# Nanobody design against an Enterococcus BD-FAE-like domain-containing protein

Target sequence: MKTQKISYAASEECFFDLMIPNEEQVCGPIIVLIHGGYWRTELTNATLTPLQQKIASEGFICCNVEYRRGKKSPWPTPLKDVRNAITQIKDRFKALSIILIGHSVGGQLSLLNADIVDKVIGLAPVTDLIYTRDKNLGDSAVTEYYGQFASDELLKQASPIHHLPLACSLSLIIHGANDQRVHIETSLNYFRDNLSKKNNLDMLVLHDMPHGEIIQPQQEHISLMIQWIKKYSSFTEKEIEQKI

Starting nanobody, numbered sequentially along the chain: EVQLVESGGGLVQPGGSLRLSCAASGRTSNTLLMAWFRQAPGQEREFVAGIRVVTGKTLYADSVRGRFTNSRDNSKNTLYLQMNSLRAEDTAVYYCAASEYYVLGNKLRLDDLDYWGQGTLVTVSS

The two are predicted to dock like this:
């Protein structure tokens, strides 16, 4: 299935790969993918290309976002880049709602943008940077990116768990109980704390699902995720005809 | 910003053929849609044919379906309109247009397009 690279800012890293399915099928929400990599540059949006192909094959317009990160692009650059990408996708595809799917750090970035989209799905999302720092996860990823002396206030501002309740209509978190790169405890705490404020989050915990494998398109939970999207999204012939 | 330059217009007999070209330049990588519109004297500008850049899907007005073929050369950023079986009512100024917006459906409106060329005149006359 063909892709087109669309730029949302001047930097070479500020683009998304657009994949459009067969238009004879009813168009649902636009699915926007946000990759992870613990704020490092070595993992790119290419990690989500197989998942993008799966999602597009199910009849969704699917955008796979790249963003600036790493030493040359300190916080909050990746957050602002993702917000800019979402805003430009909204402009280009007016009248279609947006669902974000974020993996790992992409989950962090997606949940922090819940206020401008309809739904967010987190695949093993990073939600708590203080926990991540204190457990030294990702080979000191928080210290490396945010600095050894980053204040708790900065880390809380960057942590989705400190921005509850979720502002979007409904969210889903899928996470492996044995994930060693992002601990399940952070998603359990996120779910509990959000539930105390708003009942708009579903959670699926898999007893054996490592951090990287969670994005593989052939996994059963990906099919369940797609069913979840279809269940909670409106598909109408009137929406298509009105845009004609 | 995108610049569009049409060429290939001219005088042709009824039943004849012409091929129009539209060269696109500038920041063309963000273009999602390219199209041909036409305007006959005293008429509103009307949709003729379109192409979705990502998929290559072509769209046609009913009045030209089966006679006109819209195509695009990705390597040259050039849109083509092959016009066969031309009729006197095909006489018009033909405009190339482009958009960075995704437009659902099979028919385009003037408001769906962001960039316009200067036009090329096609005259179908005995």
């Amino acid at each position: 299935m063909k892709t087109q690279k669309i730029s949302y800012a001047a930097s070479e890293e500020c683009f998304f790969d657009l994949m459009i399915p067969n238009e004879e099928q009813v168009c649902g929400p636009i699915i926007v993918l946000i990759h992870g990599g613990y704020w490092r540059t070595e993992l790119t949006n290419a990690t989500l290309t197989p998942l993008q192909q799966k999602i597009a094959s199910e009849g969704f317009i699917c955008c796979n976002v790249e963003y600036r990160r790493g030493k040359k692009s300190p916080w909050p650059t990746p957050l602002k880049d993702v917000r800019n990408a979402i805003t430009q996708i909204k402009d280009r595809f007016k009248a279609l709602s947006i669902i974000l799917i974020g993996h790992s750090v992409g989950g962090q970035l997606s949940l922090l943008n819940a206020d401008i989209v309809d739904k967010v799905i987190g695949l093993a999302p990073v939600t708590d940077l203080i926990y991540t720092r204190d457990k030294n996860l990702g080979d000191s990823a928080v210290t490396e990116y945010y600095g050894q002396f980053a204040s708790d206030e900065l880390l809380k501002q960057a942590s989705p768990i400190h921005h509850l309740p979720l502002a979007c209509s409904l969210s889903l978190i899928i996470h492996g109980a044995n994930d060693q790169r992002v601990h399940i405890e952070t998603s359990l705490n996120y779910f509990r704390d959000n539930l105390s404020k708003k009942n708009n989050l579903d959670m699926l915990v898999l007893h054996d699902m490592p951090h990287g494998e969670i994005i593989q398109p052939q996994q059963e939970h990906i099919s369940l995720m797609i069913q979840w999207i279809k269940k909670y999204s409106s598909f109408t012939e009137k929406e298509i005809e009105q845009k004609i | 910003e995108v610049q569009l330059v049409e060429s290939g217009g001219g005088l042709v007999q009824p039943g004849g053929s012409l091929r129009l070209s539209c060269a696109a330049s500038g920041r063309t990588s963000n273009t999602l849609l390219m199209a041909w519109f036409r305007q006959a004297p005293g008429q509103e500008r009307e949709f003729v044919a379109g192409i979705r850049v990502v998929t290559g899907k072509t769209l046609y007005a009913d009045s030209v379906r089966g006679r006109f073929t819209n195509s695009r050369d990705n390597s040259k950023n050039t849109l083509y309109l092959q016009m066969n079986s031309l009729r006197a009512e095909d006489t018009a100024v033909y405009y190339c247009a482009a958009s960075e917006y995704y437009v659902l459906g099979n028919k385009l409106r003037l408001d769906d397009l962001d960039y316009w060329g200067q036009g090329t005149l096609v005259t179908v006359s005995s």

All structures and effects on binding described here were computed, not measured.

## CDR1 and CDR3 contacts

The first variant changed the nanobody's N to S at position 30, T to S at position 31 and V to S at position 103, and the modelled interaction became much weaker. In CDR1, N30 had rested against target I6 and hydrogen-bonded to S7 and R92, while the backbone of T31 had bonded to target Q4. V103, in CDR3, had no stable partner. The variant could not be placed reliably, and the starting design remained the baseline. Serine may have been too short to replace N30, although that mutation was not tested alone.

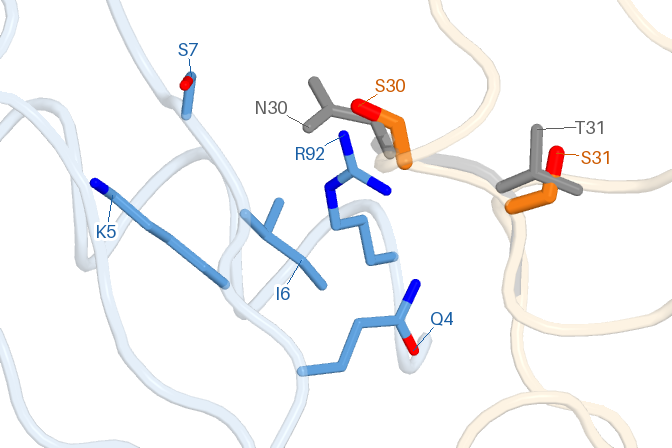
N to S at position 30 and T to S at position 31 near target Q4, I6, S7 and R92, with old side chains in gray, new ones in orange and target residues in blue. These views use one predicted model apiece and draw its polar contacts as dashes; a bond that most other predictions lack is treated as absent in the text.

Mutating G to D at position 105 in CDR3 left predicted binding about the same. The glycine had only grazed target I244, and the aspartate found no lasting contact, so little seemed to be lost or gained. The baseline was kept.

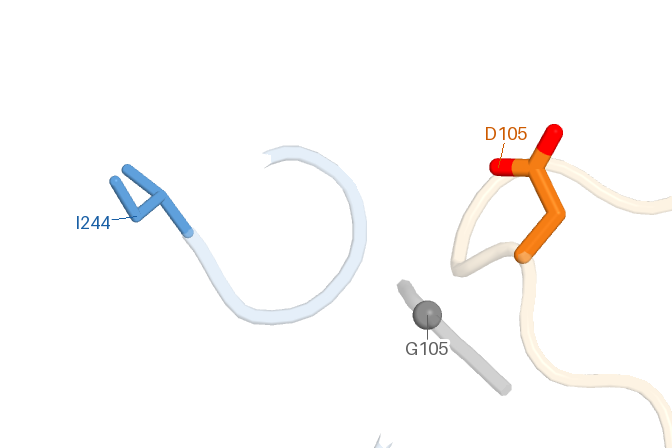
G to D at position 105, beside target I244.

A variant with T to Q at position 31, E to W at position 100 and L to K at position 104 was expected to be a far weaker binder. It had no dependable pose and was dropped. Tryptophan could not reproduce the salt bridge from E100 to target R92, and lysine put a positive charge where L104 had leaned on target K243. Either could have been costly, as could disturbing T31 at target Q4.

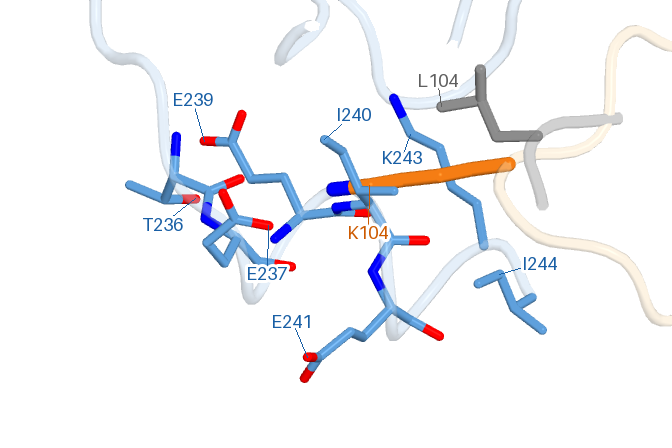
L to K at position 104 near target I240, K243 and I244, with the variant laid onto the earlier design's pose.

Combining Y to Q at position 102 with N to E at position 106 was computed to be strongly unfavorable, and the baseline stood. Y102 had nestled against target I20, I61 and F93, hydrogen-bonded to E23 and paired its backbone with that of R92. N106 had merely brushed target I244. No reliable pose emerged, and losing the aromatic ring seemed the likelier cause, since glutamine offers little to such a hydrophobic patch.

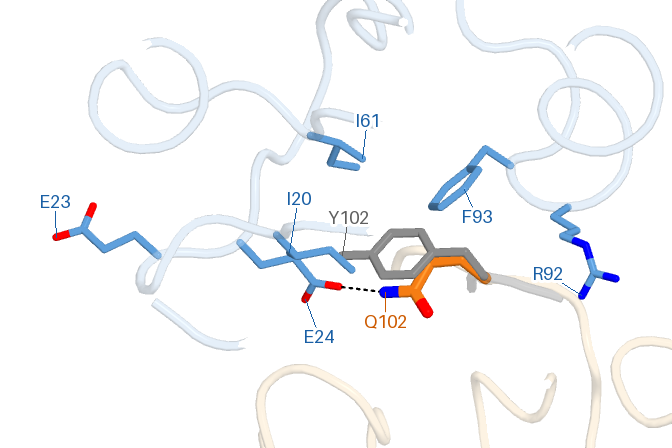
Y to Q at position 102, among target I20, E23, I61, R92 and F93.

## Position 104 and the target's C-terminal end

With L to G at position 104, the modelled interaction hardly changed. The leucine's contact with target K243 gave way to a faint touch on I244, suggesting that this packing had contributed little. The mutation was not adopted.

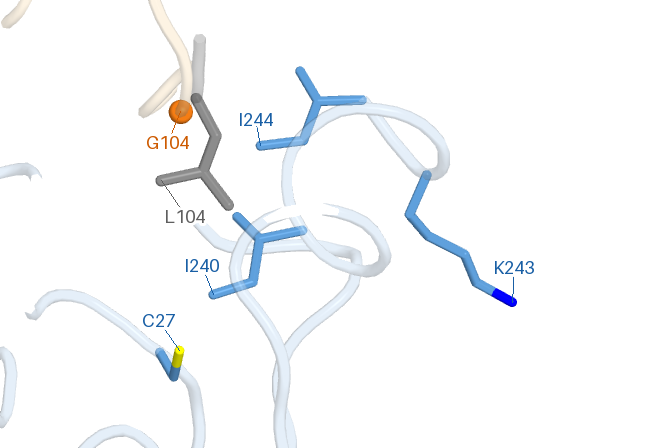
L to G at position 104, near target I240, K243 and I244.

L to V at position 104 was likewise computed to be neutral. The shorter, branched side chain settled against target V26 instead of K243. The position evidently tolerated uncharged residues of different sizes, and the baseline kept its leucine.

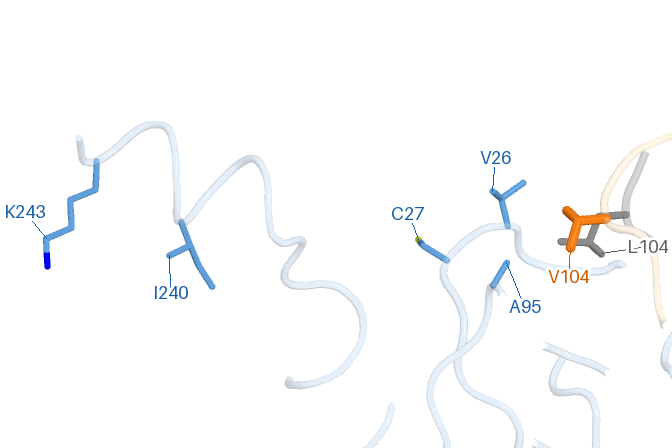
L to V at position 104, near target V26, I240 and K243.

## The surface around L18, E23 and R92

Changing L to G at position 32 together with G to Q at position 105 made the modelled interaction much weaker. L32, in CDR1, had made a hydrophobic contact with target L18, whereas G105 had scarcely reached the target. The variant gave no trustworthy pose and was set aside. Because position 105 had already tolerated aspartate, removing the leucine was the more plausible cause.

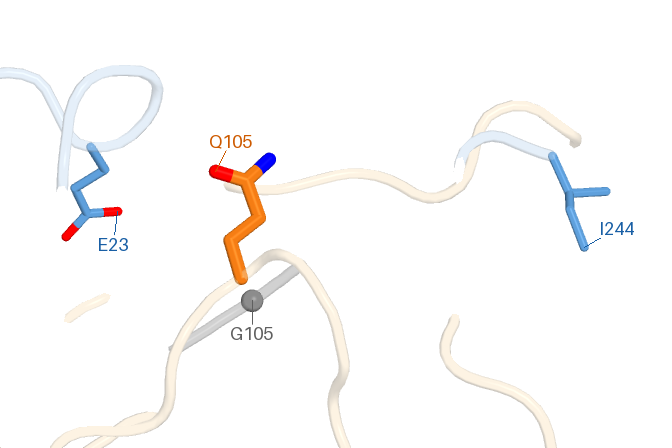
G to Q at position 105, with target E23 and I244.

Y to G at position 101, paired with Y to Q at position 102, was also computed to be highly unfavorable. Y101 had lain against target D91 and R92, so this variant removed its ring as well as the one that met I20 and F93. Its placement was uncertain, and it was discarded. The result again pointed to Y102, without separating the two mutations.

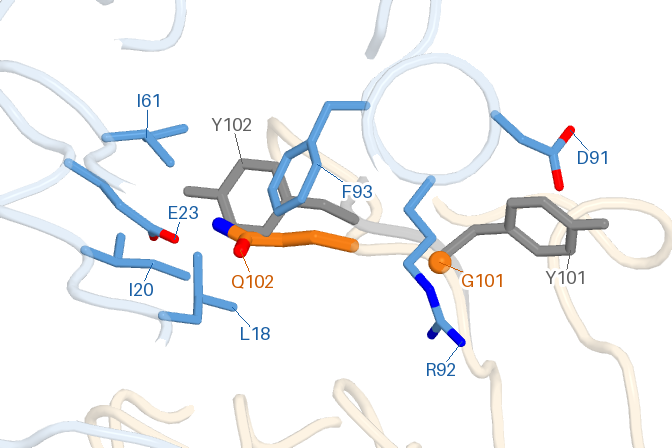
Y to G at position 101 and Y to Q at position 102 near target I20, D91, R92 and F93, with the variant laid onto the earlier design's pose.

Predicted binding fell sharply with S to T at position 29 and R to N at position 52, leaving the baseline in place. S29 had bonded to target Q4 through its backbone, which threonine could in principle also do. R52, in CDR2, had packed against target E23 and formed a salt bridge with it. No reliable pose was found, perhaps because the short, neutral asparagine could not replace that charge pair.

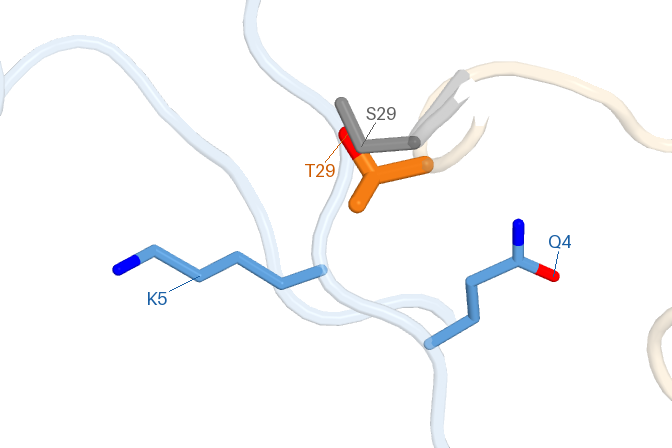
S to T at position 29, beside target Q4 and K5.

The variant carrying L to S at position 32 and V to L at position 103 was expected to be a weaker binder and was not kept. It too lacked a well-defined pose. V103 had no steady contact to lose, while a small polar serine was a poor substitute for L32 against target L18. This fitted a preference for hydrophobic bulk at position 32, though neither substitution there was made alone.

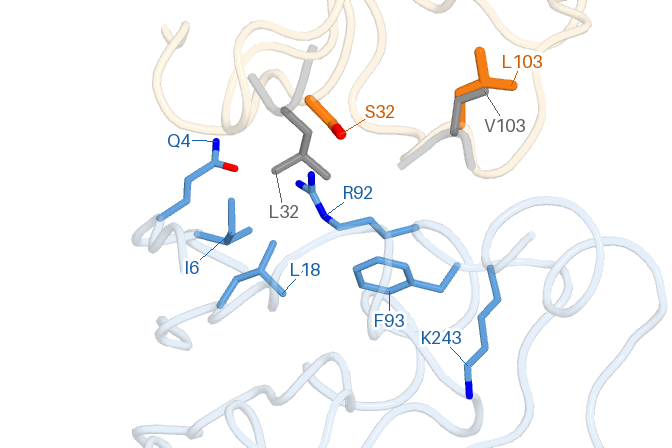
L to S at position 32 and V to L at position 103, with target L18, R92, F93 and K243.

On its own, Y to R at position 101 strengthened the modelled interaction, and this variant became the baseline. The tyrosine had touched target D91 and R92, whereas the arginine packed only on R92. The contacts did not explain the gain. A positive charge near D91 might have helped, but no salt bridge was seen.

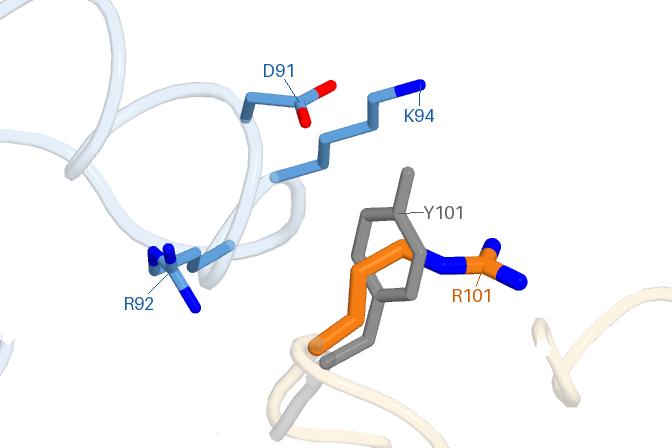
Y to R at position 101, near target D91, R92 and K94.

## CDR2, CDR3 and the acidic pair E23 and E24

Added to the R101 baseline, S to G at position 29, K to R at position 57 and G to R at position 105 were together computed to be favorable. All three were carried forward. G29 preserved the backbone hydrogen bond to target Q4. In CDR2, K57 had only skimmed target E24, but R57 lay against it and formed a salt bridge. R105 reached target K243 from a position that had lacked a steady contact, and the nanobody's L32 gained packing on target R92. The new charge pair was a plausible contributor, but no mutation could be credited individually.

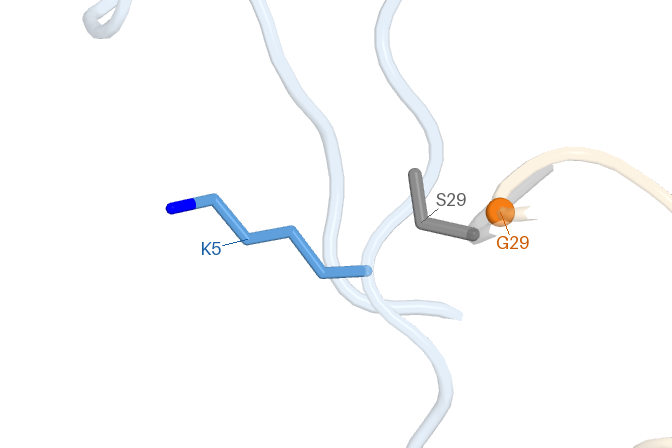
S to G at position 29, next to target K5.

The modelled interaction grew stronger again with V to T at position 103 and L to W at position 108, and both joined the baseline. Neither CDR3 position held a steady target contact before or after. Elsewhere, the nanobody's R52 recovered its salt bridge to target E23, R57 formed one with the same glutamate, and L104 packed against it. The mutations may have acted indirectly by reshaping the loop, though their own contacts offered no explanation.

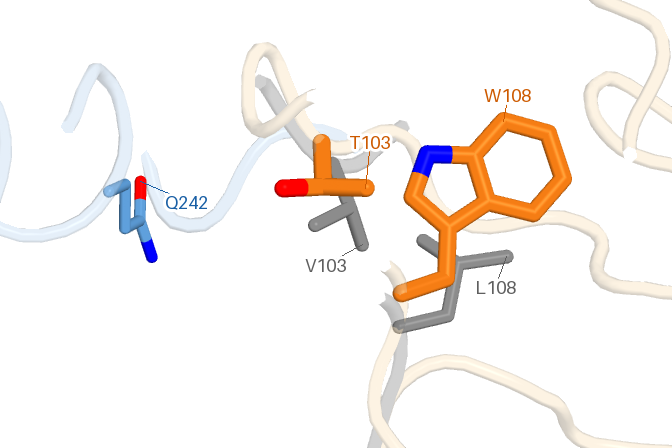
V to T at position 103 and L to W at position 108, with target Q242.

A variant with R to I at position 57, L to H at position 104 and R to N at position 105 was computed to be unfavorable and was rejected. Isoleucine gave up the salt bridge to target E23 and only grazed N22. H104 still met target V26 but no longer E23, and N105 lost the contact that R105 had by then made with target I244. The nanobody's R52 also let go of E23, and L32 of L18. Y102 gained a hydrogen bond to target E24, which apparently did not make up for the loss of both charge pairs and the packing.

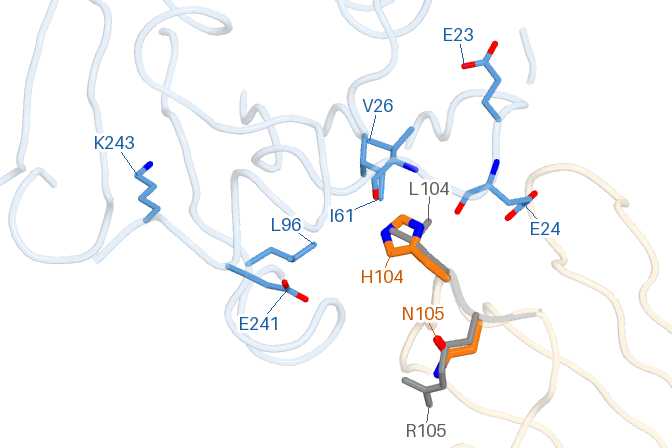
L to H at position 104 and R to N at position 105, near target E23, E24, V26 and K243.

## The complex as a whole

The best design combined S to G at position 29, K to R at position 57, Y to R at position 101, V to T at position 103, G to R at position 105 and L to W at position 108. It was expected to be a far stronger binder than the starting nanobody, and its interface was predicted with confidence.

Final sequence: EVQLVESGGGLVQPGGSLRLSCAASGRTGNTLLMAWFRQAPGQEREFVAGIRVVTGRTLYADSVRGRFTNSRDNSKNTLYLQMNSLRAEDTAVYYCAASERYTLRNKWRLDDLDYWGQGTLVTVSS

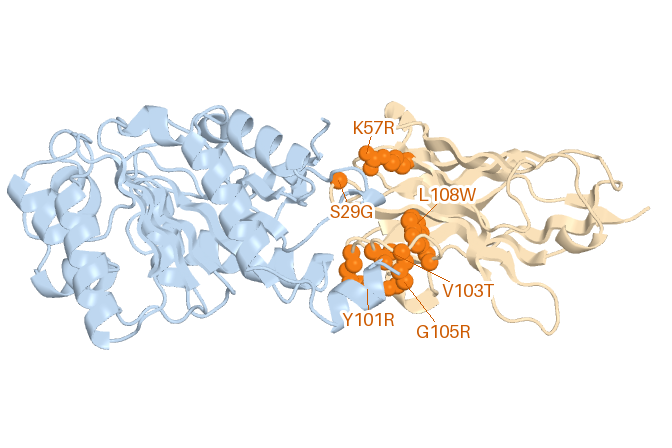
The whole final complex, with the target in pale blue, the nanobody in pale orange and side chains that differ from the start as orange spheres.

## What the target wants from a binder

The predictions favor complementary charges at two sites: binder R52 and R57 against target E23, and binder E100 against target R92. Between them, they favor hydrophobic packing on target L18, I20 and F93, supplied by binder L32, V54 and an aromatic Y102 that also hydrogen-bonds to E23 and R92. Binder positions 29 to 31 meet the target strand from Q4 to S7, largely through backbone hydrogen bonds, with N30 adding side-chain contacts.

Arginine is favored over tyrosine at binder position 101, the only gain traced to a single mutation. Positions 104 and 105 appear more permissive, while T103 and W108 were favored as a pair without steady target contacts.

The changes to avoid are shrinking L32 or N30, removing the ring of Y102, and neutralizing R52, R57 or E100. Each came with weaker predicted binding, though always alongside other mutations.